A site made of exposed strands and loops poses a problem of polarity: a binder must displace water from backbone amides, carbonyls and polar side chains, with only scattered hydrophobic groups to repay the cost. This was the surface that D-aminoacyl-tRNA deacylase from Naegleria presented to a 94-residue minibinder. All structures and binding effects described here were computed, and none were measured.

Target sequence: MSKARVILQNITSANLLMNNVDEWKSTVNNRGVVLYLSFMKGCTSEDVSKIVKQILQSKSISTGLDSKQAICELDNFDIVIVPQASIAGKLKDKNFQYYQLIDKDTGLQLYEHFVKEVHSMMTGREGNVIISGTYGNRQGLQFSSDGPYCHIFEV

Starting binder sequence: SDERLAAVRRFVDRRADAFARNIERQFKQQTGLTDVTITIEATVSVDSSGRYKIDFSLTIKGNGDDKKLTAEQLAIFRRLARRYFNQLSADANS

The predicted pose of the binder on its target:
Amino acid sequence: MSKARVILQNITSANLLMNNVDEWKSTVNNRGVVLYLSFMKGCTSEDVSKIVKQILQSKSISTGLDSKQAICELDNFDIVIVPQASIAGKLKDKNFQYYQLIDKDTGLQLYEHFVKEVHSMMTGREGNVIISGTYGNRQGLQFSSDGPYCHIFEV
Amino acid sequence: SDERLAAVRRFVDRRADAFARNIERQFKQQTGLTDVTITIEATVSVDSSGRYKIDFSLTIKGNGDDKKLTAEQLAIFRRLARRYFNQLSADANS
Repeated sequence: MSKARVILQNITSANLLMNNVDEWKSTVNNRGVVLYLSFMKGCTSEDVSKIVKQILQSKSISTGLDSKQAICELDNFDIVIVPQASIAGKLKDKNFQYYQLIDKDTGLQLYEHFVKEVHSMMTGREGNVIISGTYGNRQGLQFSSDGPYCHIFEV
Repeated sequence: SDERLAAVRRFVDRRADAFARNIERQFKQQTGLTDVTITIEATVSVDSSGRYKIDFSLTIKGNGDDKKLTAEQLAIFRRLARRYFNQLSADANS
């Protein structure tokens, strides 16, 4: 049973609606990722550290023919972190069920740890914009991509 | 030192505010919108080796009749932000 799930989507640009109304944050580079994430029951801070390392250290970003790099190796590369409970949903009949979601207070603490770890692992890089959505808020997202490259990470 | 970090933070904050005002002025000029607010927030952190890193967060908020920003207007914001972000990052590292 998965404790944390993250979907990585390659992007060229993104805008995130922070407050469901009128406040937008924007990427500035022409390359980056959106990370949709959810935490399930039993997830710990150690699980969060593990999945952040997997995401940022995996050779998932194409930088040329036959060449891939890890996010933590890149300057001028943007990261948009979006808490998204829907990716933890399981379809039962015609409705999604979310019985496996971690409680809100623990989820917030794990989310804050996730964001902190992403910033920490990017400390040696320059020119990156890291945008983190507000936990528990409905968020609007607009993005562009030059290919539908996605990856799924679970721990 | 704490005093040096505080001085860096003050310098970066002043530069970020100046760039935000420039982006806001040009955005209003290019879009015709009059009631938008652009902010740039800086976060300064220090790694284990004593190197500091400055991260910027760029925000646009529509107000009143300009509350609903279009995809085209957000693209204008992104283009302006990208132009000034490189200069802001260079200034912060000098």

The starting binder met the target mainly through its second strand, the following loop and its second helix. Each variant was built on the best design so far, called the template, and compared with it.

G62R replaced a loop glycine whose backbone hydrogen-bonded to that of target Asp22. Against the target, the variant was predicted to perform worse than the template, and it was dropped. No reliable binding arrangement emerged. The loop may have needed a conformation easiest for glycine, or lacked room for arginine.

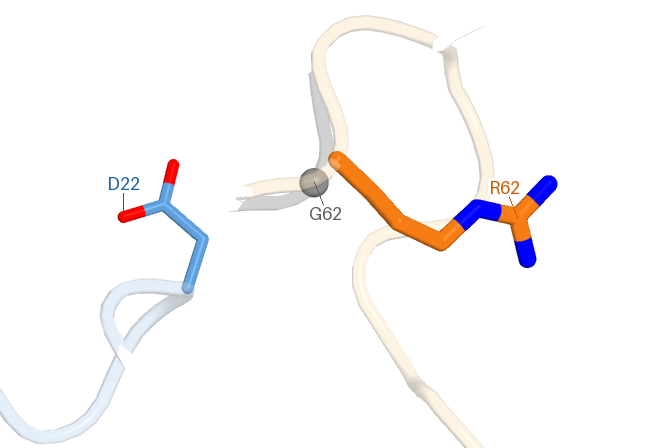
G62R beside target Asp22, with the old side chain gray, the new one orange and target residues blue. Each close-up shows one of several predicted models, with close polar atoms joined by dashes; the text follows the consensus of the predictions, so the two can differ.

K67S shortened a loop lysine that rested against target Val21 and Asp22. The mutation was computed to be affinity-neutral and was not kept. Serine only grazed those residues, which suggested that the lysine's packing had contributed little.

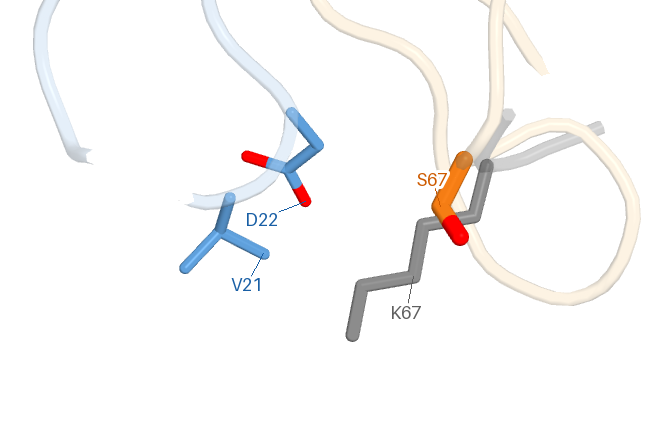
K67S beside target Val21 and Asp22.

E41I, D55E and L58V came together. Binder Glu41, on the first strand, had brushed target Lys25; on the second strand, Asp55 had brushed target His119 and Asn128, and Leu58 had packed against target Val28. The variant was expected to bind far less tightly than the template and was discarded. It could not be placed with confidence, so contacts offered no explanation and no single mutation could be blamed.

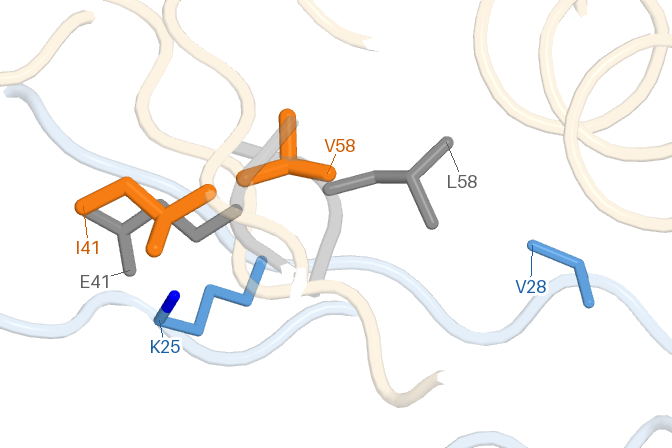
L58V and E41I laid onto the template's pose, with target Lys25 and Val28.

D55N exchanged a carboxylate for an amide where the binder lightly touched target His119 and Asn128. The variant performed better in the prediction and became the template. The binder shifted, and its Asn55 hydrogen-bonded to the target backbone at Arg125, Gly127 and Asn128, also bonding to and packing against the Asn128 side chain. Binder Ser45 gained contacts with target Thr123 and Gly124, while some packing elsewhere was lost. Unlike aspartate, the asparagine side chain can donate hydrogen bonds as well as accept them, which probably suited a loop lined with backbone carbonyls.

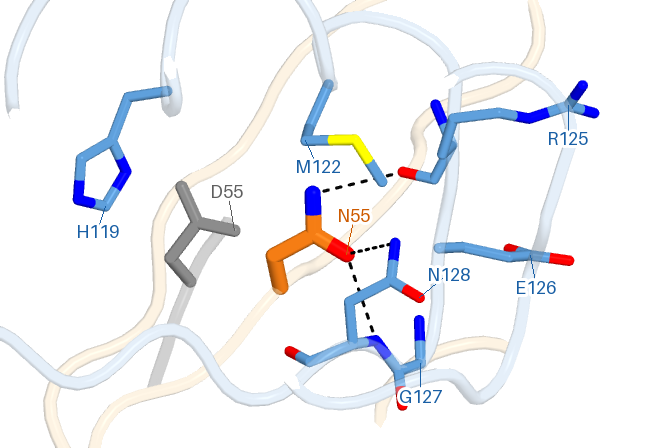
D55N among target His119, Met122 and Arg125 through Asn128.

S45T added a methyl group to the first-strand serine that lay against target Thr123 and bonded to the backbone of Gly124. It was predicted to be affinity-reducing, so serine stayed. Threonine bonded to the Thr123 backbone instead, and binder Lys53 lost both its packing against target Gly124 and its salt bridge to Glu126. The branched side chain may have disturbed the fit of the neighboring strand.

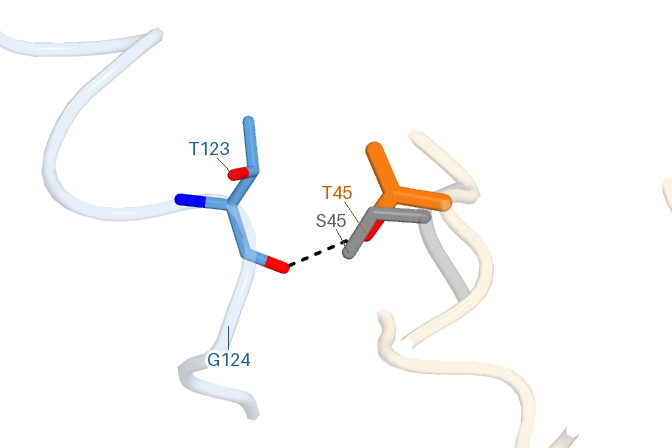
S45T beside target Thr123 and Gly124.

F56V replaced a second-strand phenylalanine that packed against target Gly127 and paired with the backbone of Asn128 and Ile130. The variant was expected to bind less tightly and was set aside. Of those contacts, valine kept only the bond to Asn128. Binder Phe85 gained packing against target Gly127, but binder Ser45, Leu58 and Lys68 all lost some. The ring probably helped hold the strand in position for pairing.

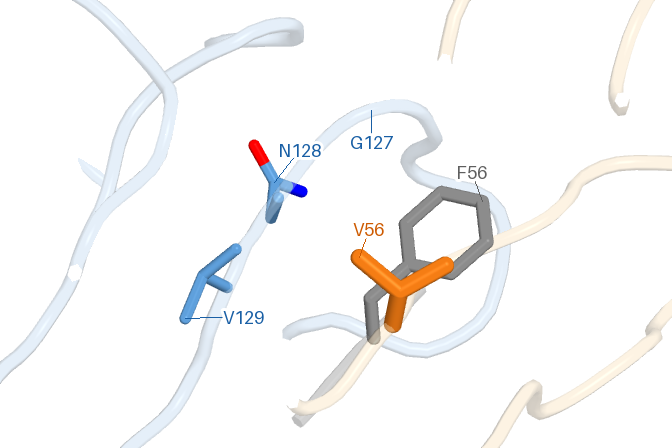
F56V with target Gly127, Asn128 and Val129.

K61S changed a second-strand lysine in marginal contact with target Asp22 and Glu23. The variant's modelled performance was on par with the template, which was retained. Serine was just as peripheral, so the positive charge apparently added little in this pose despite the nearby acids.

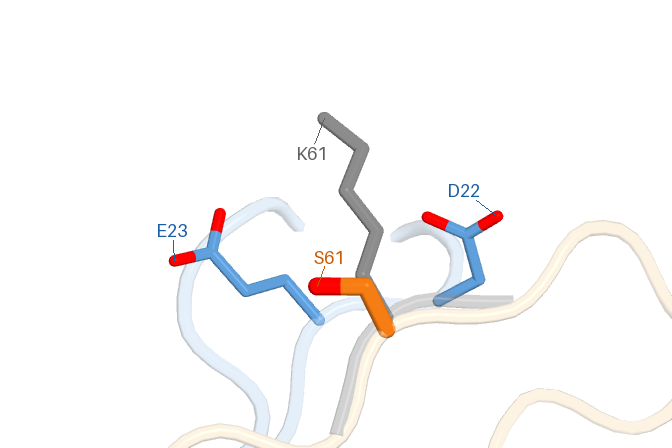
K61S beside target Asp22 and Glu23.

L58R put a charged side chain in place of the leucine that now lay against target Val28 and Val129. The mutation was predicted to be strongly affinity-reducing and was rejected. No dependable pose was found. A long cation was probably difficult to accommodate against the valines, which offer nothing to replace the water around a charge.

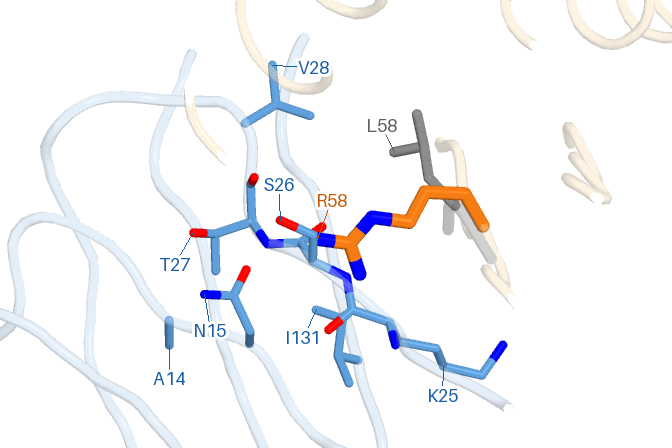
L58R laid onto the template's pose, with target Ala14, Asn15, Lys25 through Val28, and Ile131.

N55Q lengthened by one methylene the amide that bonded to target Arg125, Gly127 and Asn128. The variant was expected to bind far less tightly, and asparagine was kept. Glutamine bonded to the backbone of target Met122 instead. Binder Ser45 lost its hold on the target loop, and binder Phe56 its backbone bond to target Ile130. Since the functional group was unchanged, reach seemed to matter as well as chemistry.

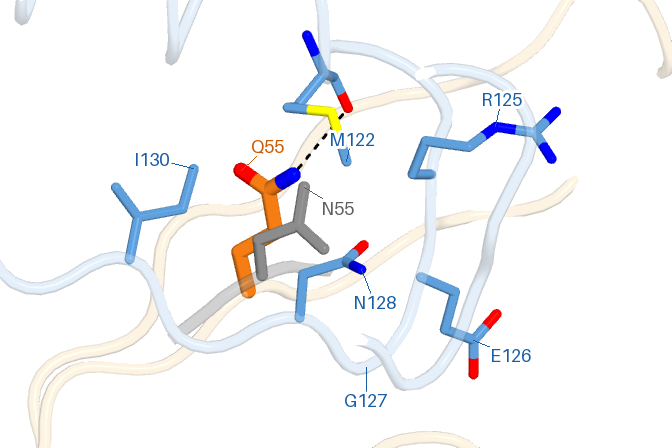
N55Q with target Met122, Arg125 through Asn128, and Ile130.

N55L, L58H and D66V altered that same asparagine, the leucine against target Val28 and Val129, and a loop aspartate that skimmed target Val21. The variant was predicted to perform far worse than the template and was dropped. Binder Leu55 packed against target Met122 and Asn128 without hydrogen bonds. Binder His58 bonded to target Lys25 and Ser26 and touched Val129, while binder Val66 stayed marginal. The backbone bond to target Ile130 disappeared again. Losing the asparagine's network was a plausible cause, though the mutations were not separated.

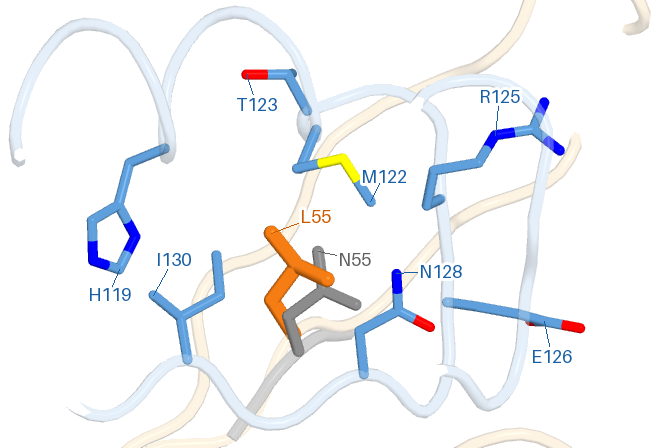
N55L with surrounding target residues, including Met122, Asn128 and Ile130.

V46L, L58V and T59S were combined. Binder Val46, on the first strand, had no persistent target contact; Leu58 lay against target Val28 and Val129; and binder Thr59 packed against target Glu23 and bonded to Lys25. The set was computed to be affinity-enhancing and became the template. Binder Val58 packed against target Ser26 and paired with its backbone, whereas binder Ser59 made only light contact and Leu46 still made no steady one. Valine's preference for strands may have helped, but L58V had also appeared in a much poorer variant, and the gain could be assigned only to the combination.

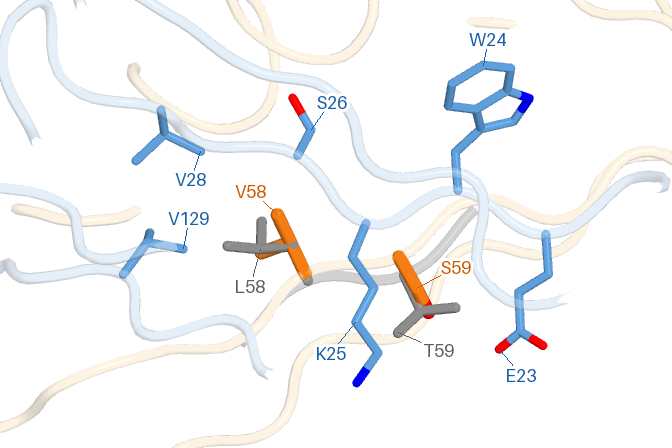
L58V and T59S with target Glu23 through Ser26, Val28 and Val129.

L74F enlarged a second-helix leucine that sat against target Asn15 and Trp24. The variant was expected to bind more tightly and was carried forward as the template. Phenylalanine kept the same partners, and binder Ala81 gained packing against target Val28. Meanwhile binder Lys53, Ser57 and Val58 gave up interactions with target Glu126, Lys25 and Ser26, respectively. A broad aromatic face probably covered the tryptophan and the adjacent amide well enough to outweigh those losses.

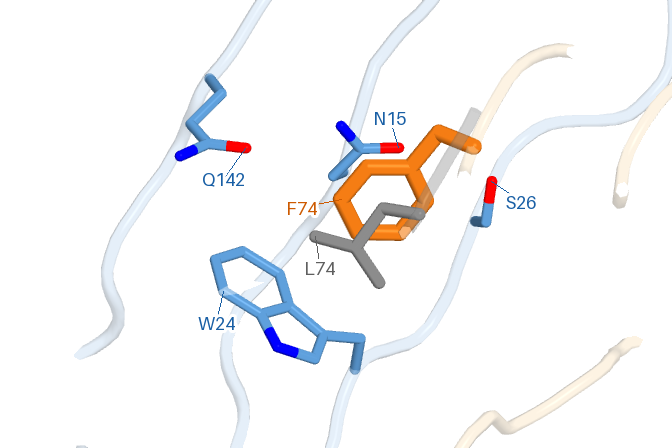
L74F with target Asn15, Trp24, Ser26 and Gln142.

S45T was tried on this template, in which the serine only brushed target Thr123 and Gly124. Its predicted performance matched the template's, and it was not adopted. Threonine again packed against Thr123 and bonded to its backbone, and binder Asn55 and Asn63 gained contacts with target Glu126 and Asp22, respectively. Binder Lys53 again left target Gly124 but now had no salt bridge to lose, which may explain the milder outcome.

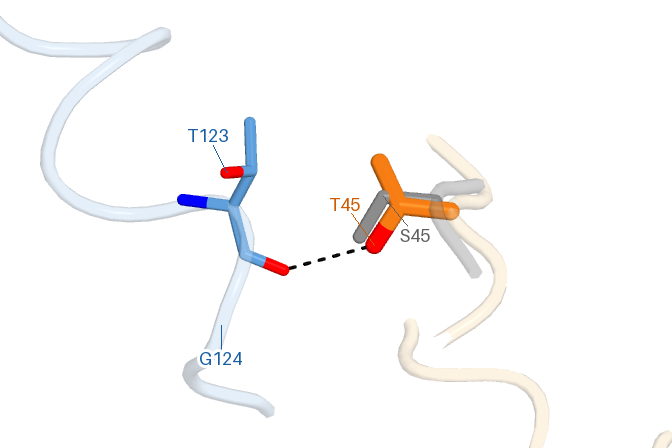
S45T on the updated template, beside target Thr123 and Gly124.

R78Y replaced a second-helix arginine that hydrogen-bonded to target Asn15, Ser26 and the Thr27 backbone while lying against Thr27 and Val28. It was predicted to be strongly affinity-reducing, so arginine remained. The variant gave no trustworthy complex. A rigid phenol presumably could not reproduce the flexible reach and spread of donors that arginine supplied.

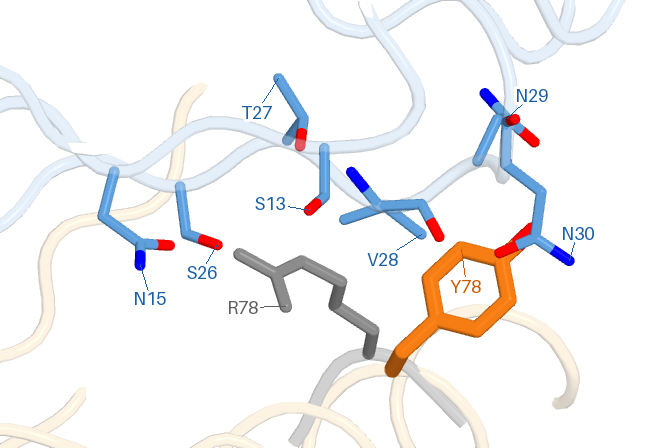
R78Y laid onto the template's pose, with target Ser13, Asn15 and Ser26 through Asn30.

Y52N, I54H and V58L all lay on the second strand. Binder Tyr52 had grazed target Glu126, Ile54 had paired with the backbone of target Gly127, and Val58 now only skimmed target Trp24 through Ser26 and Val28. The variant was expected to bind less tightly and was not kept. Binder Asn52 and His54 preserved their predecessors' contacts, Leu58 regained target Val28 and Val129, and binder Lys53 recovered its salt bridge to target Glu126. These contacts did not explain the decline.

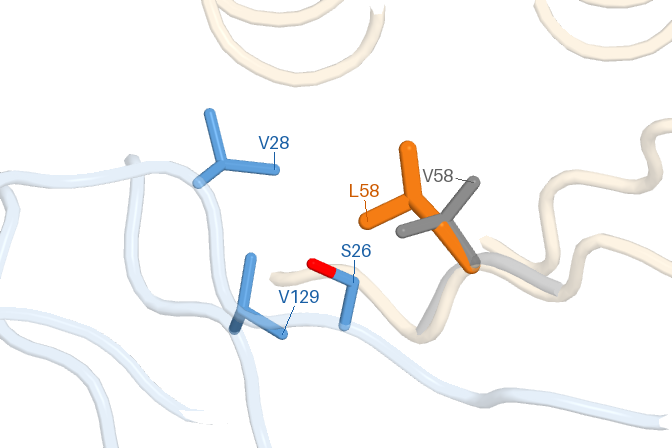
V58L with target Ser26, Val28 and Val129.

F74Y added a hydroxyl to the ring that lay against target Asn15 and Trp24. The variant performed far worse in the prediction, leaving the template unchanged. Tyrosine kept Asn15 but lost Trp24; binder Lys61 lost a salt bridge to target Asp22, and binder Arg78 its bond to the target Thr27 backbone. Because leucine and phenylalanine both fitted here, the hydroxyl's length or need for a polar partner probably displaced the ring.

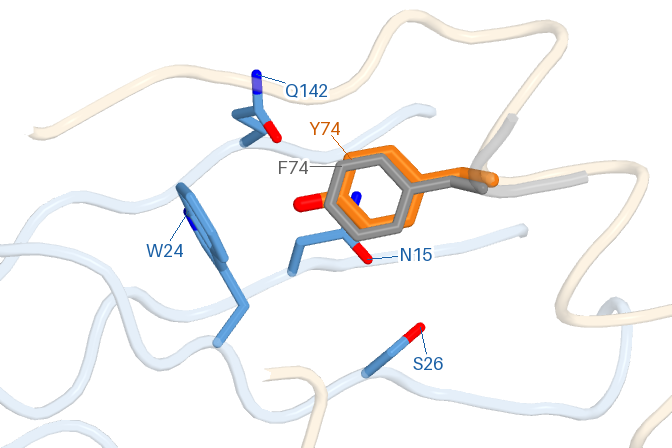
F74Y with target Asn15, Trp24, Ser26 and Gln142.

S89R extended a second-helix serine that scarcely reached target Glu126. It was computed to be affinity-neutral and was not retained. Arginine formed a salt bridge with target Glu126, packed against it and Gly127, and bonded to target Asn76, while binder Lys61 traded its salt bridge to target Asp22 for packing. That trade, or the cost of ordering an exposed arginine, may have cancelled the gain.

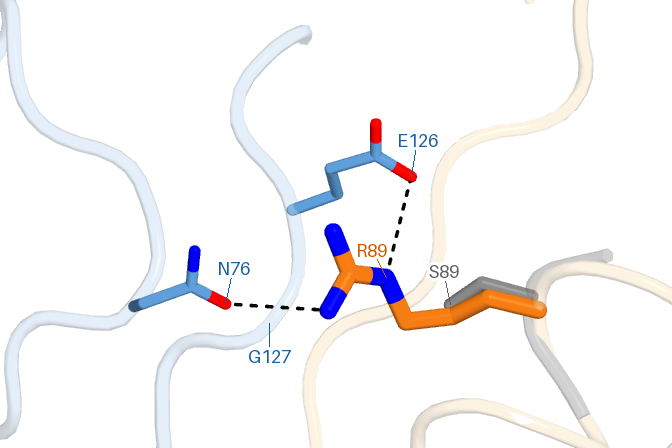
S89R with target Asn76, Glu126 and Gly127.

The best design overall was the L74F variant, which also carried V46L, D55N, L58V and T59S. It was predicted to bind far better than the starting design, with a confidently modelled interface.

Final binder sequence: SDERLAAVRRFVDRRADAFARNIERQFKQQTGLTDVTITIEATVSLDSSGRYKINFSVSIKGNGDDKKLTAEQFAIFRRLARRYFNQLSADANS

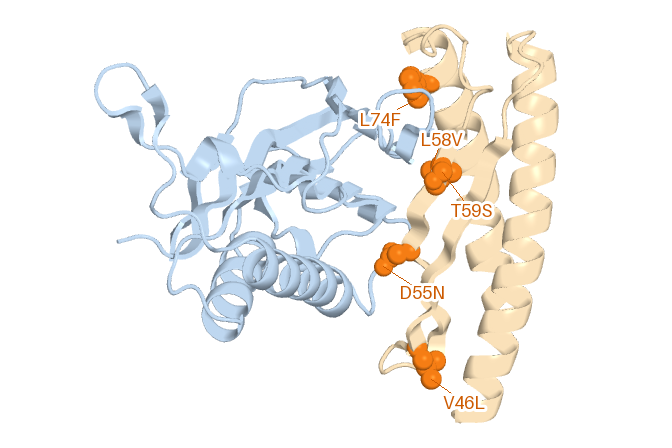
The final complex, with the target pale blue, the binder pale orange and side chains that differ from the start as orange spheres.

The predictions favored a binder that met this target backbone to backbone, with binder Ile54 and Phe56 pairing with target Gly127, Asn128 and Ile130, and binder Ile60 and Gly62 with target Trp24 and Asp22. Along that stretch of the binder they preferred asparagine at 55 to satisfy the target loop, phenylalanine at 56, an aliphatic residue at 58 (valine, when accompanied by Leu46 and Ser59) and glycine at 62. On the helix they favored a nonpolar ring at 74 against target Asn15 and Trp24, and arginine at 78 for the polar groups around target Ser26, with binder Ala81, Arg82 and Phe85 covering target Val28.

The predictions disfavored an acid or a longer amide at binder position 55, valine at 56, arginine at 58 or 62, and tyrosine at 74 or 78. Threonine at 45 was neutral at best, and the mutations tried at 61, 67 and 89 made little difference. Extra contacts at the rim did not raise predicted affinity, whereas a single added methylene or hydroxyl at a closely fitted position lowered it sharply.